Mutations in a minibinder against a Rhizobium LprI-like protein

The starting design was a 63-residue helical minibinder, modelled against a helical surface of a lysozyme inhibitor LprI-like N-terminal domain-containing protein from Rhizobium. All structures and binding changes here came from a computational model assessing predicted interfaces, and none was measured.

Target sequence: MKALTRSSTALAVCLVFATGGTSPAFSKDSDQWEKDWQTCMDKSDGSNAAWGSCGQVWLKREDDKLNATWKVVFEQATGQTKTDLLVEQRLWNTYKEASCQLYANGEWGAERAVLDYVSCRAGVIGKRITDLESYADVFKGN

Starting binder: MTKEEKIEAVMEKVDKIGQPDAEQVIEAIAAVPGAEPTEELLAYLAEQYGISLEDLREAARRR

A model of the two together, with the target as the first chain:
């Protein structure tokens, strides 16, 4: 096979990849907040109480962003789309409250309850923020 | 307002919050004239929003 044929195909594929990828602004904020969380713990005395305090800062940031993102989506949605969105958000809240509870149920130790629970819950909320931002983008594009 | 209209008005206020907590639900009830935090209403809202019924009872007592 000649190099010319591979070069042409690779150029077309590269252009497609270069133009196609961009949604997840969610990952930049949550990535930074995860790093801030790790830094908080590294500077702490390493106690479970200190790690719990670090985790609460991260969870509050995710919660505040979710509520702000929801307000945008809620205000933009109308008609049946709004009805469907409300059902989805209520079900998501129920799922989110049940999520990650295995880490905090008393069977896995205090360290998992302040570390793994927090990371797990932050991920659940962060994923929802991304999904809601995608909905808002659809509303704006229409 | 009818009982159903009061419930709808409460839910309209709570639905504006992406992750409502028990105190926000109780505050929404207090903001709707004639709505009362009865056990029936609290149980219904707990189911609709995935909030602990005991947390709603406690928030109602604290208000």

From the binder's first helix, Asp15 formed a salt bridge with target Arg90, rested against Leu86 and made a backbone hydrogen bond to Trp70, while binder Lys16 lay against target Phe74. In the following loop, Gly18 and Gln19 hydrogen-bonded to polar target residues. Tyr49, on the binder's third helix, leaned on target Arg90.

Round 1 put alanine in place of Pro20, which grazed target Asn93, and phenylalanine in place of Tyr49, beside target Arg90. On a quick computed pass, the pair seemed binding-neutral, and the parent sequence (the best design so far) was kept. Phe49 still met Arg90, Ala20 made no lasting contact, and binder Gly18 lost its hydrogen bond to target Asn67. The tyrosine hydroxyl appeared dispensable.

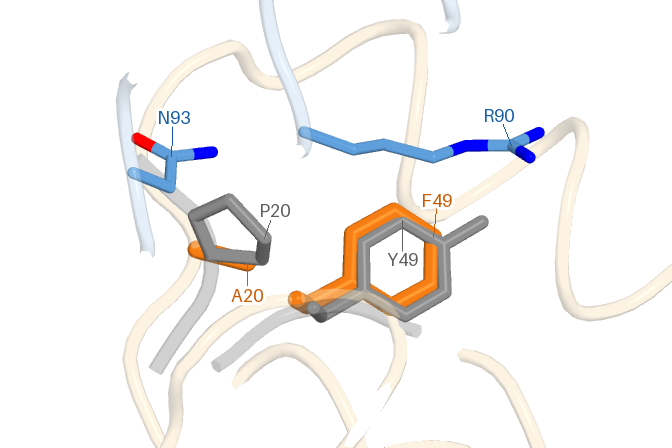
Alanine in place of Pro20 and phenylalanine in place of Tyr49, with old side chains gray, new ones orange, and target Arg90 and Asn93 blue. The close-ups each come from a single predicted structure, whose polar contacts are dashed; some don't hold up in repeat predictions, and the text doesn't count them.

Round 2 tried isoleucine in place of Tyr49, whose ring lay on target Arg90. This binder was predicted to underperform the parent sequence. Ile49 only brushed target Arg90 and Asn93, and Gly18 again lost its bond to Asn67. A branched side chain probably covers arginine less well than a flat ring does.

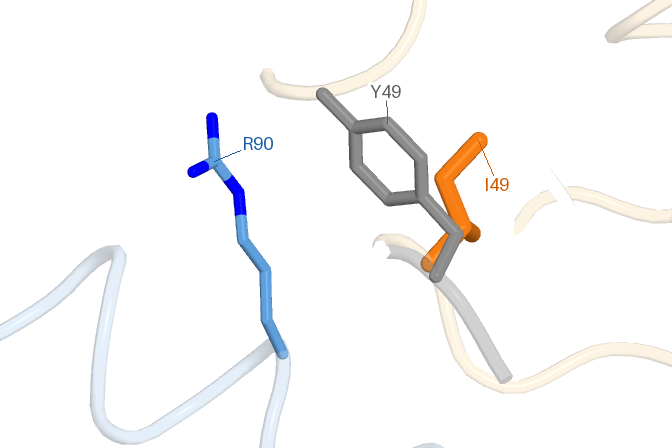
Isoleucine in place of Tyr49, with target Arg90.

Round 3 put phenylalanine in place of Asp15, the salt-bridge partner of target Arg90. In the model, this strongly disfavored binding. No reliable pose emerged, perhaps because a bulky, neutral ring could not stand in for a compact acid.

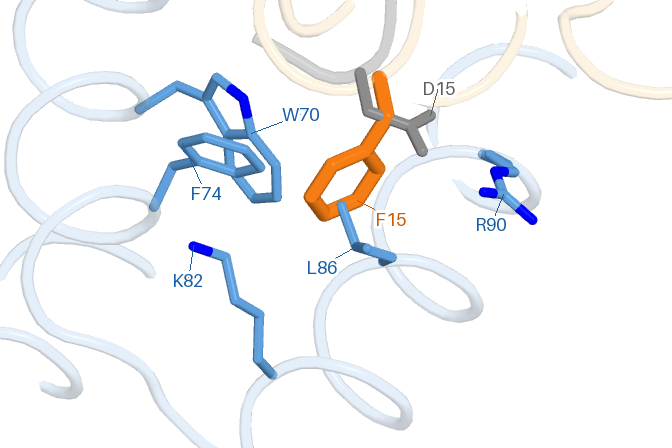
Phenylalanine in place of Asp15, overlaid on the earlier pose with target Trp70, Phe74, Leu86 and Arg90.

Round 4 tested tyrosine in place of Gln48, a third-helix residue that scarcely reached target Arg90. With this mutation, predicted binding went down sharply. The binder could not be placed with confidence, which the glutamine's faint contact did not explain.

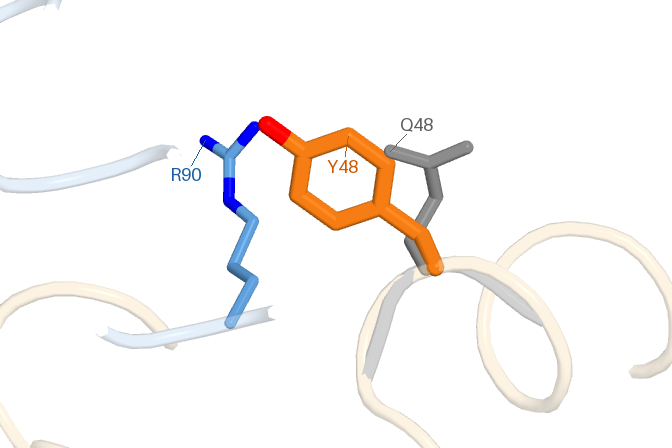
Tyrosine in place of Gln48, overlaid on the earlier pose with target Arg90.

Round 5 put histidine in place of Asp15, which touched target Trp70, Leu86 and Arg90. By computation, it seemed to hurt binding badly. There was no dependable pose, and histidine probably shared phenylalanine's problems of bulk and missing negative charge.

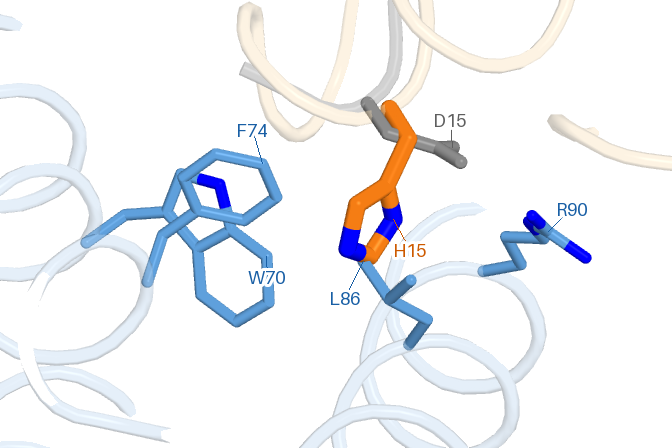
Histidine in place of Asp15, overlaid on the earlier pose with target Trp70, Phe74, Leu86 and Arg90.

Round 6 tried arginine in place of Tyr49, the ring against target Arg90. The resulting binder fell far short of the parent sequence in the prediction. Arg49 settled against target Asn93 instead, plausibly repelled by the like charge of Arg90.

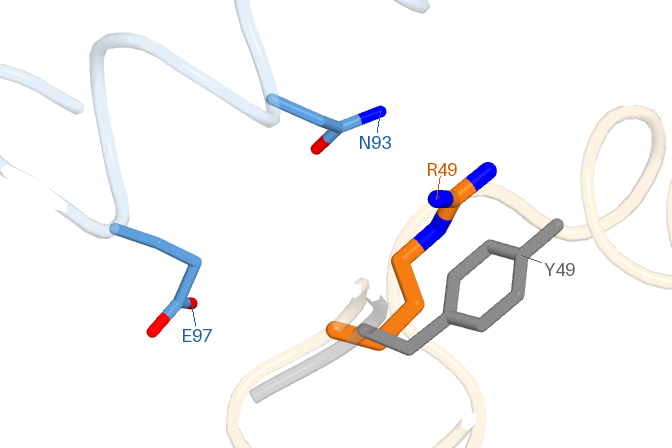
Arginine in place of Tyr49, with target Asn93 and Glu97 and the old binder overlaid on the new pose.

Round 7 put asparagine in place of Gln19, which hydrogen-bonded to target Asp63, Asn67 and Lys96 and lay against Leu66 and Trp92. The mutation was predicted to favor binding and entered the parent sequence. Asn19 kept those hydrogen bonds and nestled against Asp63, leaving Leu66 and Trp92. The shorter amide may have reached the same polar partners with less flexibility to lose.

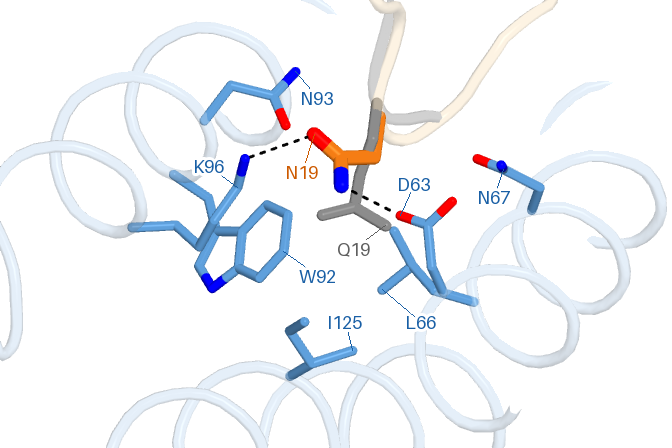
Asparagine in place of Gln19, with target Asp63, Asn67, Trp92 and Lys96.

Round 8 tested glutamate in place of Asp15, the acid paired with target Arg90. Computed binding went down. Glu15 touched target Phe74 and Leu86 but made no salt bridge, while binder Asn19 picked up target Trp92. The extra methylene probably made the acid a poorer fit.

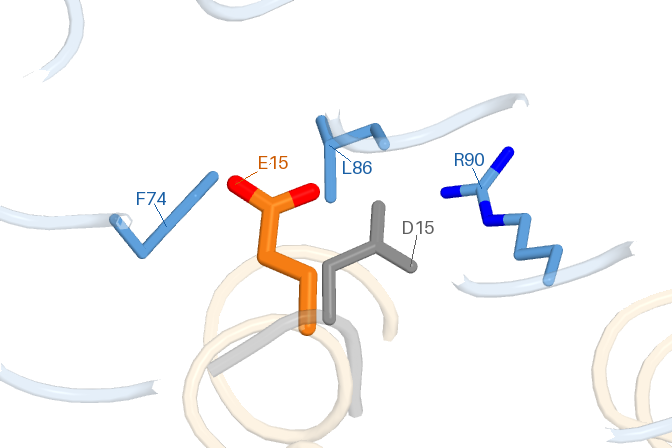
Glutamate in place of Asp15, with target Phe74, Leu86 and Arg90.

Round 9 combined glutamate in place of Asp15, the partner of target Arg90, with lysine in place of Gln48, which skimmed target Arg90 and Thr94. In the model, the pair seemed to hurt binding. This time Glu15 kept the salt bridge and Asn19 again reached Trp92, but Lys48 brought positive charge against Arg90. Either that repulsion or the longer acid could have been responsible.

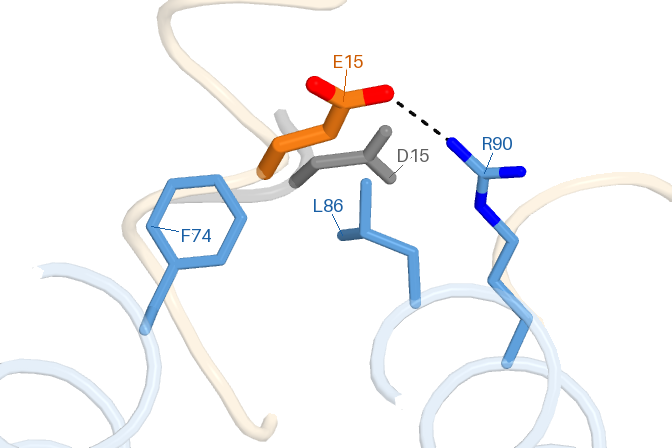
Glutamate in place of Asp15 in round 9, with target Phe74, Leu86 and Arg90.

Round 10 put phenylalanine in place of Asp15, beside target Arg90, and tryptophan in place of Gly18, whose backbone bonded to target Asn67, Gln89 and Asn93. The binder bearing both was predicted to trail the parent sequence by a wide margin. It found no convincing pose. Phe15 alone had already done that, so the tryptophan's share was unclear.

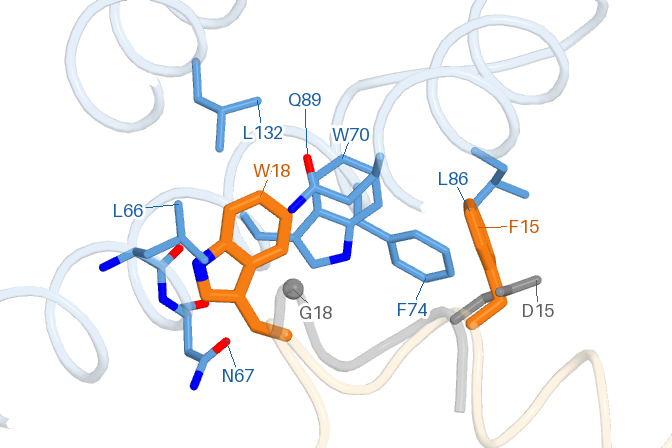
Phenylalanine in place of Asp15 and tryptophan in place of Gly18, overlaid on the earlier pose with target Asn67, Trp70, Leu86 and Gln89.

Round 11 tried tyrosine in place of Gly50, a loop residue lightly touching target Thr94 and Glu97. This strongly disfavored modelled binding. Tyr50 lay against target Arg90, Leu91 and Thr94, added contacts that did not explain the loss. The loop may have needed glycine's backbone freedom.

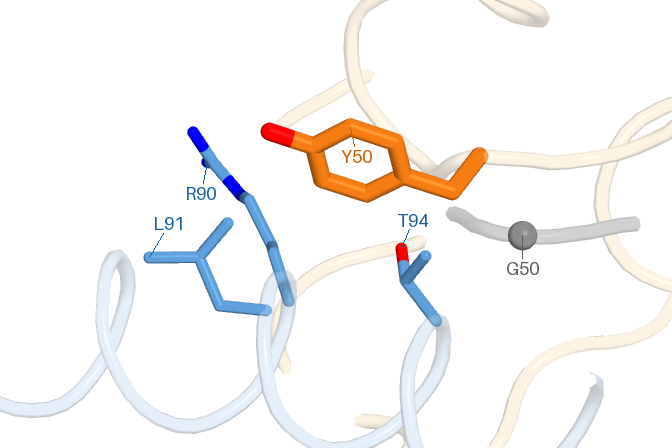
Tyrosine in place of Gly50, with target Arg90, Leu91 and Thr94.

Round 12 paired glycine in place of Asn19, which bonded to target Asp63 and Lys96, with methionine in place of Gln48, at the edge of target Arg90 and Thr94. Predicted binding stayed put. Gly19 kept only the backbone bond to target Asn67, and Met48 rested on Arg90. A gain at one position may have offset a loss at the other.

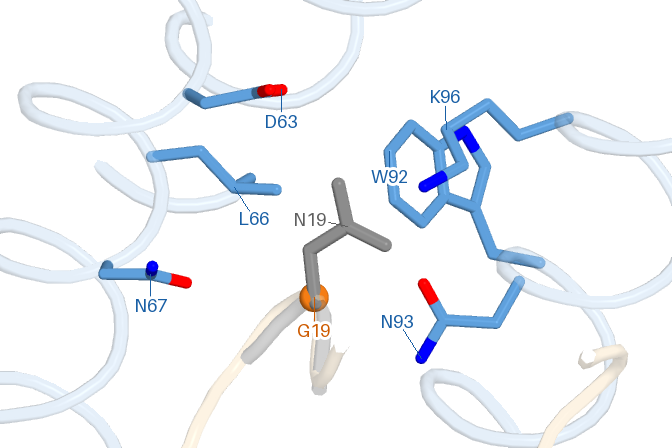
Glycine in place of Asn19, with target Asp63, Asn67 and Lys96.

Round 13 put arginine in place of Met11, a first-helix residue in marginal contact with target Arg90. The calculation suggested a large loss of binding. The binder shifted on the target, and Arg11 sat near target Lys71, where the like charges probably repelled each other.

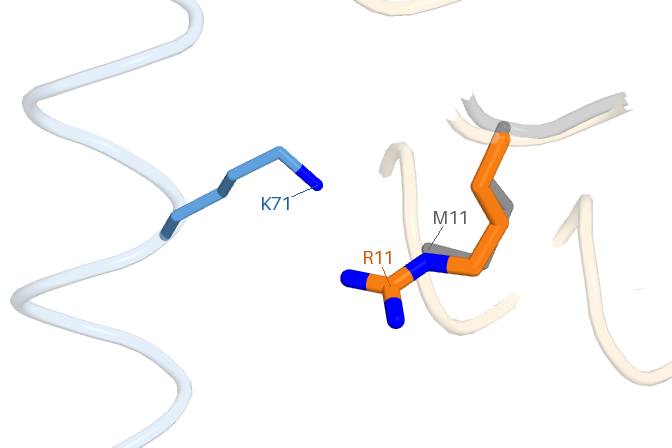
Arginine in place of Met11, with target Lys71 and the old binder overlaid on the new pose.

Round 14 tested leucine in place of both Gly18 and Asn19, which between them hydrogen-bonded to target Asp63, Asn67, Gln89, Asn93 and Lys96. This binder greatly underperformed the parent sequence in the model. No trustworthy pose was found. Greasy side chains probably suited this close polar contact poorly, though neither mutation was tested alone.

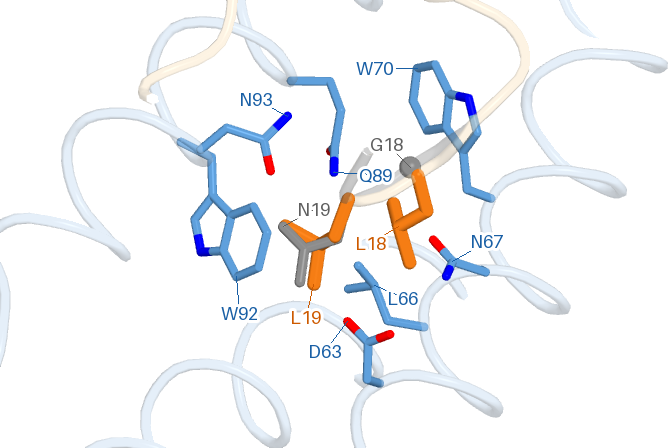
Leucine in place of Gly18 and Asn19, overlaid on the earlier pose with target Asp63, Asn67, Gln89 and Asn93.

Round 15 put valine in place of Ile17, a loop residue that grazed target Asn67 and Trp70. Its predicted influence on binding was neutral. Val17 touched the same residues just as lightly, suggesting that the missing carbon had contributed little.

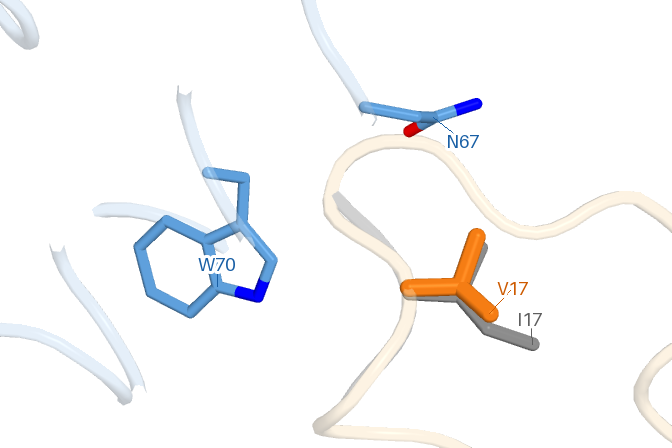
Valine in place of Ile17, with target Asn67 and Trp70.

Round 16 combined lysine in place of Asn19, the partner of target Asp63 and Lys96, with tyrosine in place of Gln48, near target Arg90 and Thr94. Computed binding held about level, and the parent sequence stood. Lys19 formed a salt bridge with Asp63 and reached target Trp92 and Ile125, but lay near the positive Lys96. Tyr48 met Arg90, which lost its salt bridge to binder Asp15 and its contact with binder Tyr49, while binder Gly50 gained a backbone bond to Lys96. These changes may have cancelled out, and the contrast with round 4 suggested that the effect of Tyr48 depended on context.

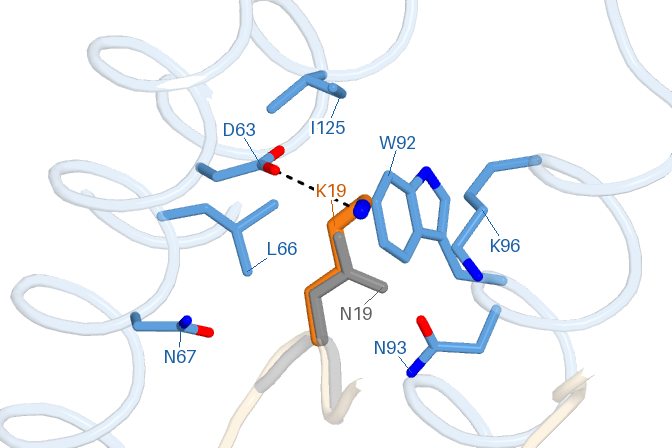
Lysine in place of Asn19, with target Asp63, Trp92, Lys96 and Ile125.

Round 17 tried serine in place of Asp15, which bridged to target Arg90 and rested on Leu86. On a quick computed pass, it seemed to hurt binding. Ser15 and binder Tyr49 hydrogen-bonded to Arg90 and Asn19 reached target Trp92, but the Leu86 contact went, as did that of binder Lys16 with target Phe74. A neutral hydroxyl was probably an incomplete substitute for the carboxylate.

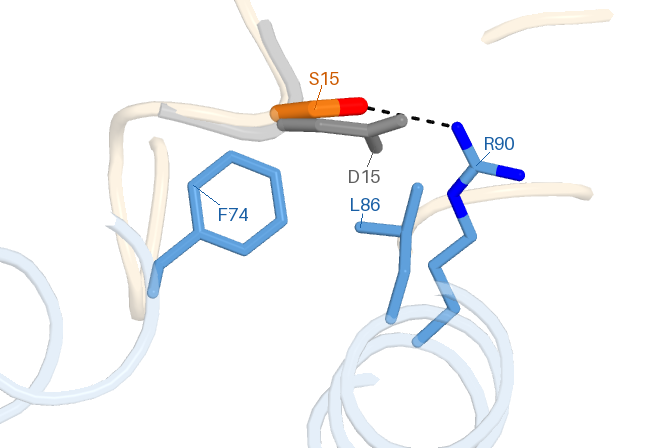
Serine in place of Asp15, with target Phe74, Leu86 and Arg90.

Round 18 put aspartate in place of Asn19, which bonded to target Asp63 and Lys96, and tryptophan in place of Tyr49, which lay on target Arg90. The binder bearing both was predicted to outperform the parent sequence and replaced it. Asp19 formed a salt bridge with Lys96, despite sitting near the target's acidic Asp63 and Glu97, and Trp49 spread across target Gln89, Arg90 and Asn93. Binder Gln48 gained a hydrogen bond to Arg90, and Asp15 reached target Phe74. The new charge pair, the broader ring or both could explain the gain.

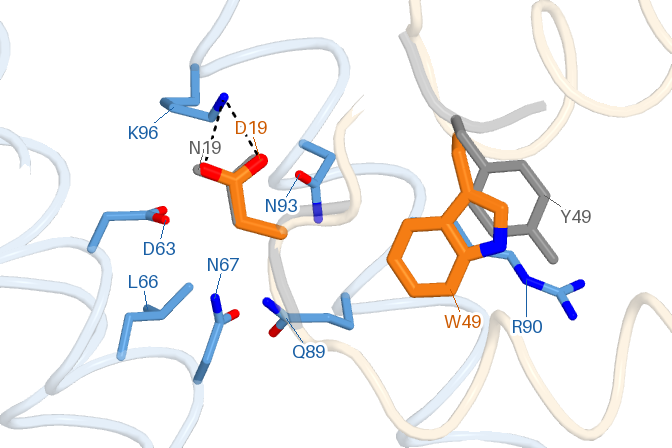
Aspartate in place of Asn19 and tryptophan in place of Tyr49, with target Asp63, Gln89, Arg90, Asn93 and Lys96.

The round 18 design was the best overall, carrying aspartate in place of the original Gln19 and tryptophan in place of Tyr49. Its predicted binding was far better than that of the start, and its interface was modelled with confidence.

Final binder: MTKEEKIEAVMEKVDKIGDPDAEQVIEAIAAVPGAEPTEELLAYLAEQWGISLEDLREAARRR

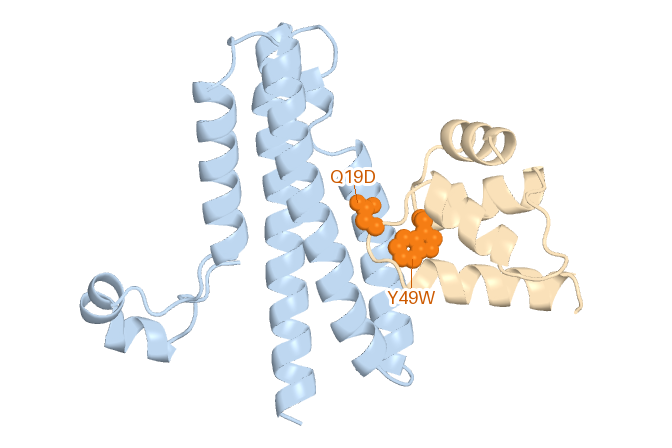
The final complex, with the target pale blue, the binder pale orange and side chains that differ from the start as orange spheres.

Overall, the predictions favored a binder that surrounds target Arg90 with aspartate at position 15 and an aromatic ring at 49, tryptophan in the best design. They also favored keeping binder Gly18, whose backbone bonded to target Asn67, Gln89 and Asn93, followed at 19 by a short polar side chain facing target Asp63 and Lys96: asparagine, or aspartate when accompanied by Trp49. Glutamine remained the safest choice at binder position 48. The predictions argued against replacing Asp15, even with glutamate, against isoleucine at 49, against arginine at 11 or 49, and against bulk at Gly50 or, on the evidence of paired mutations only, at Gly18.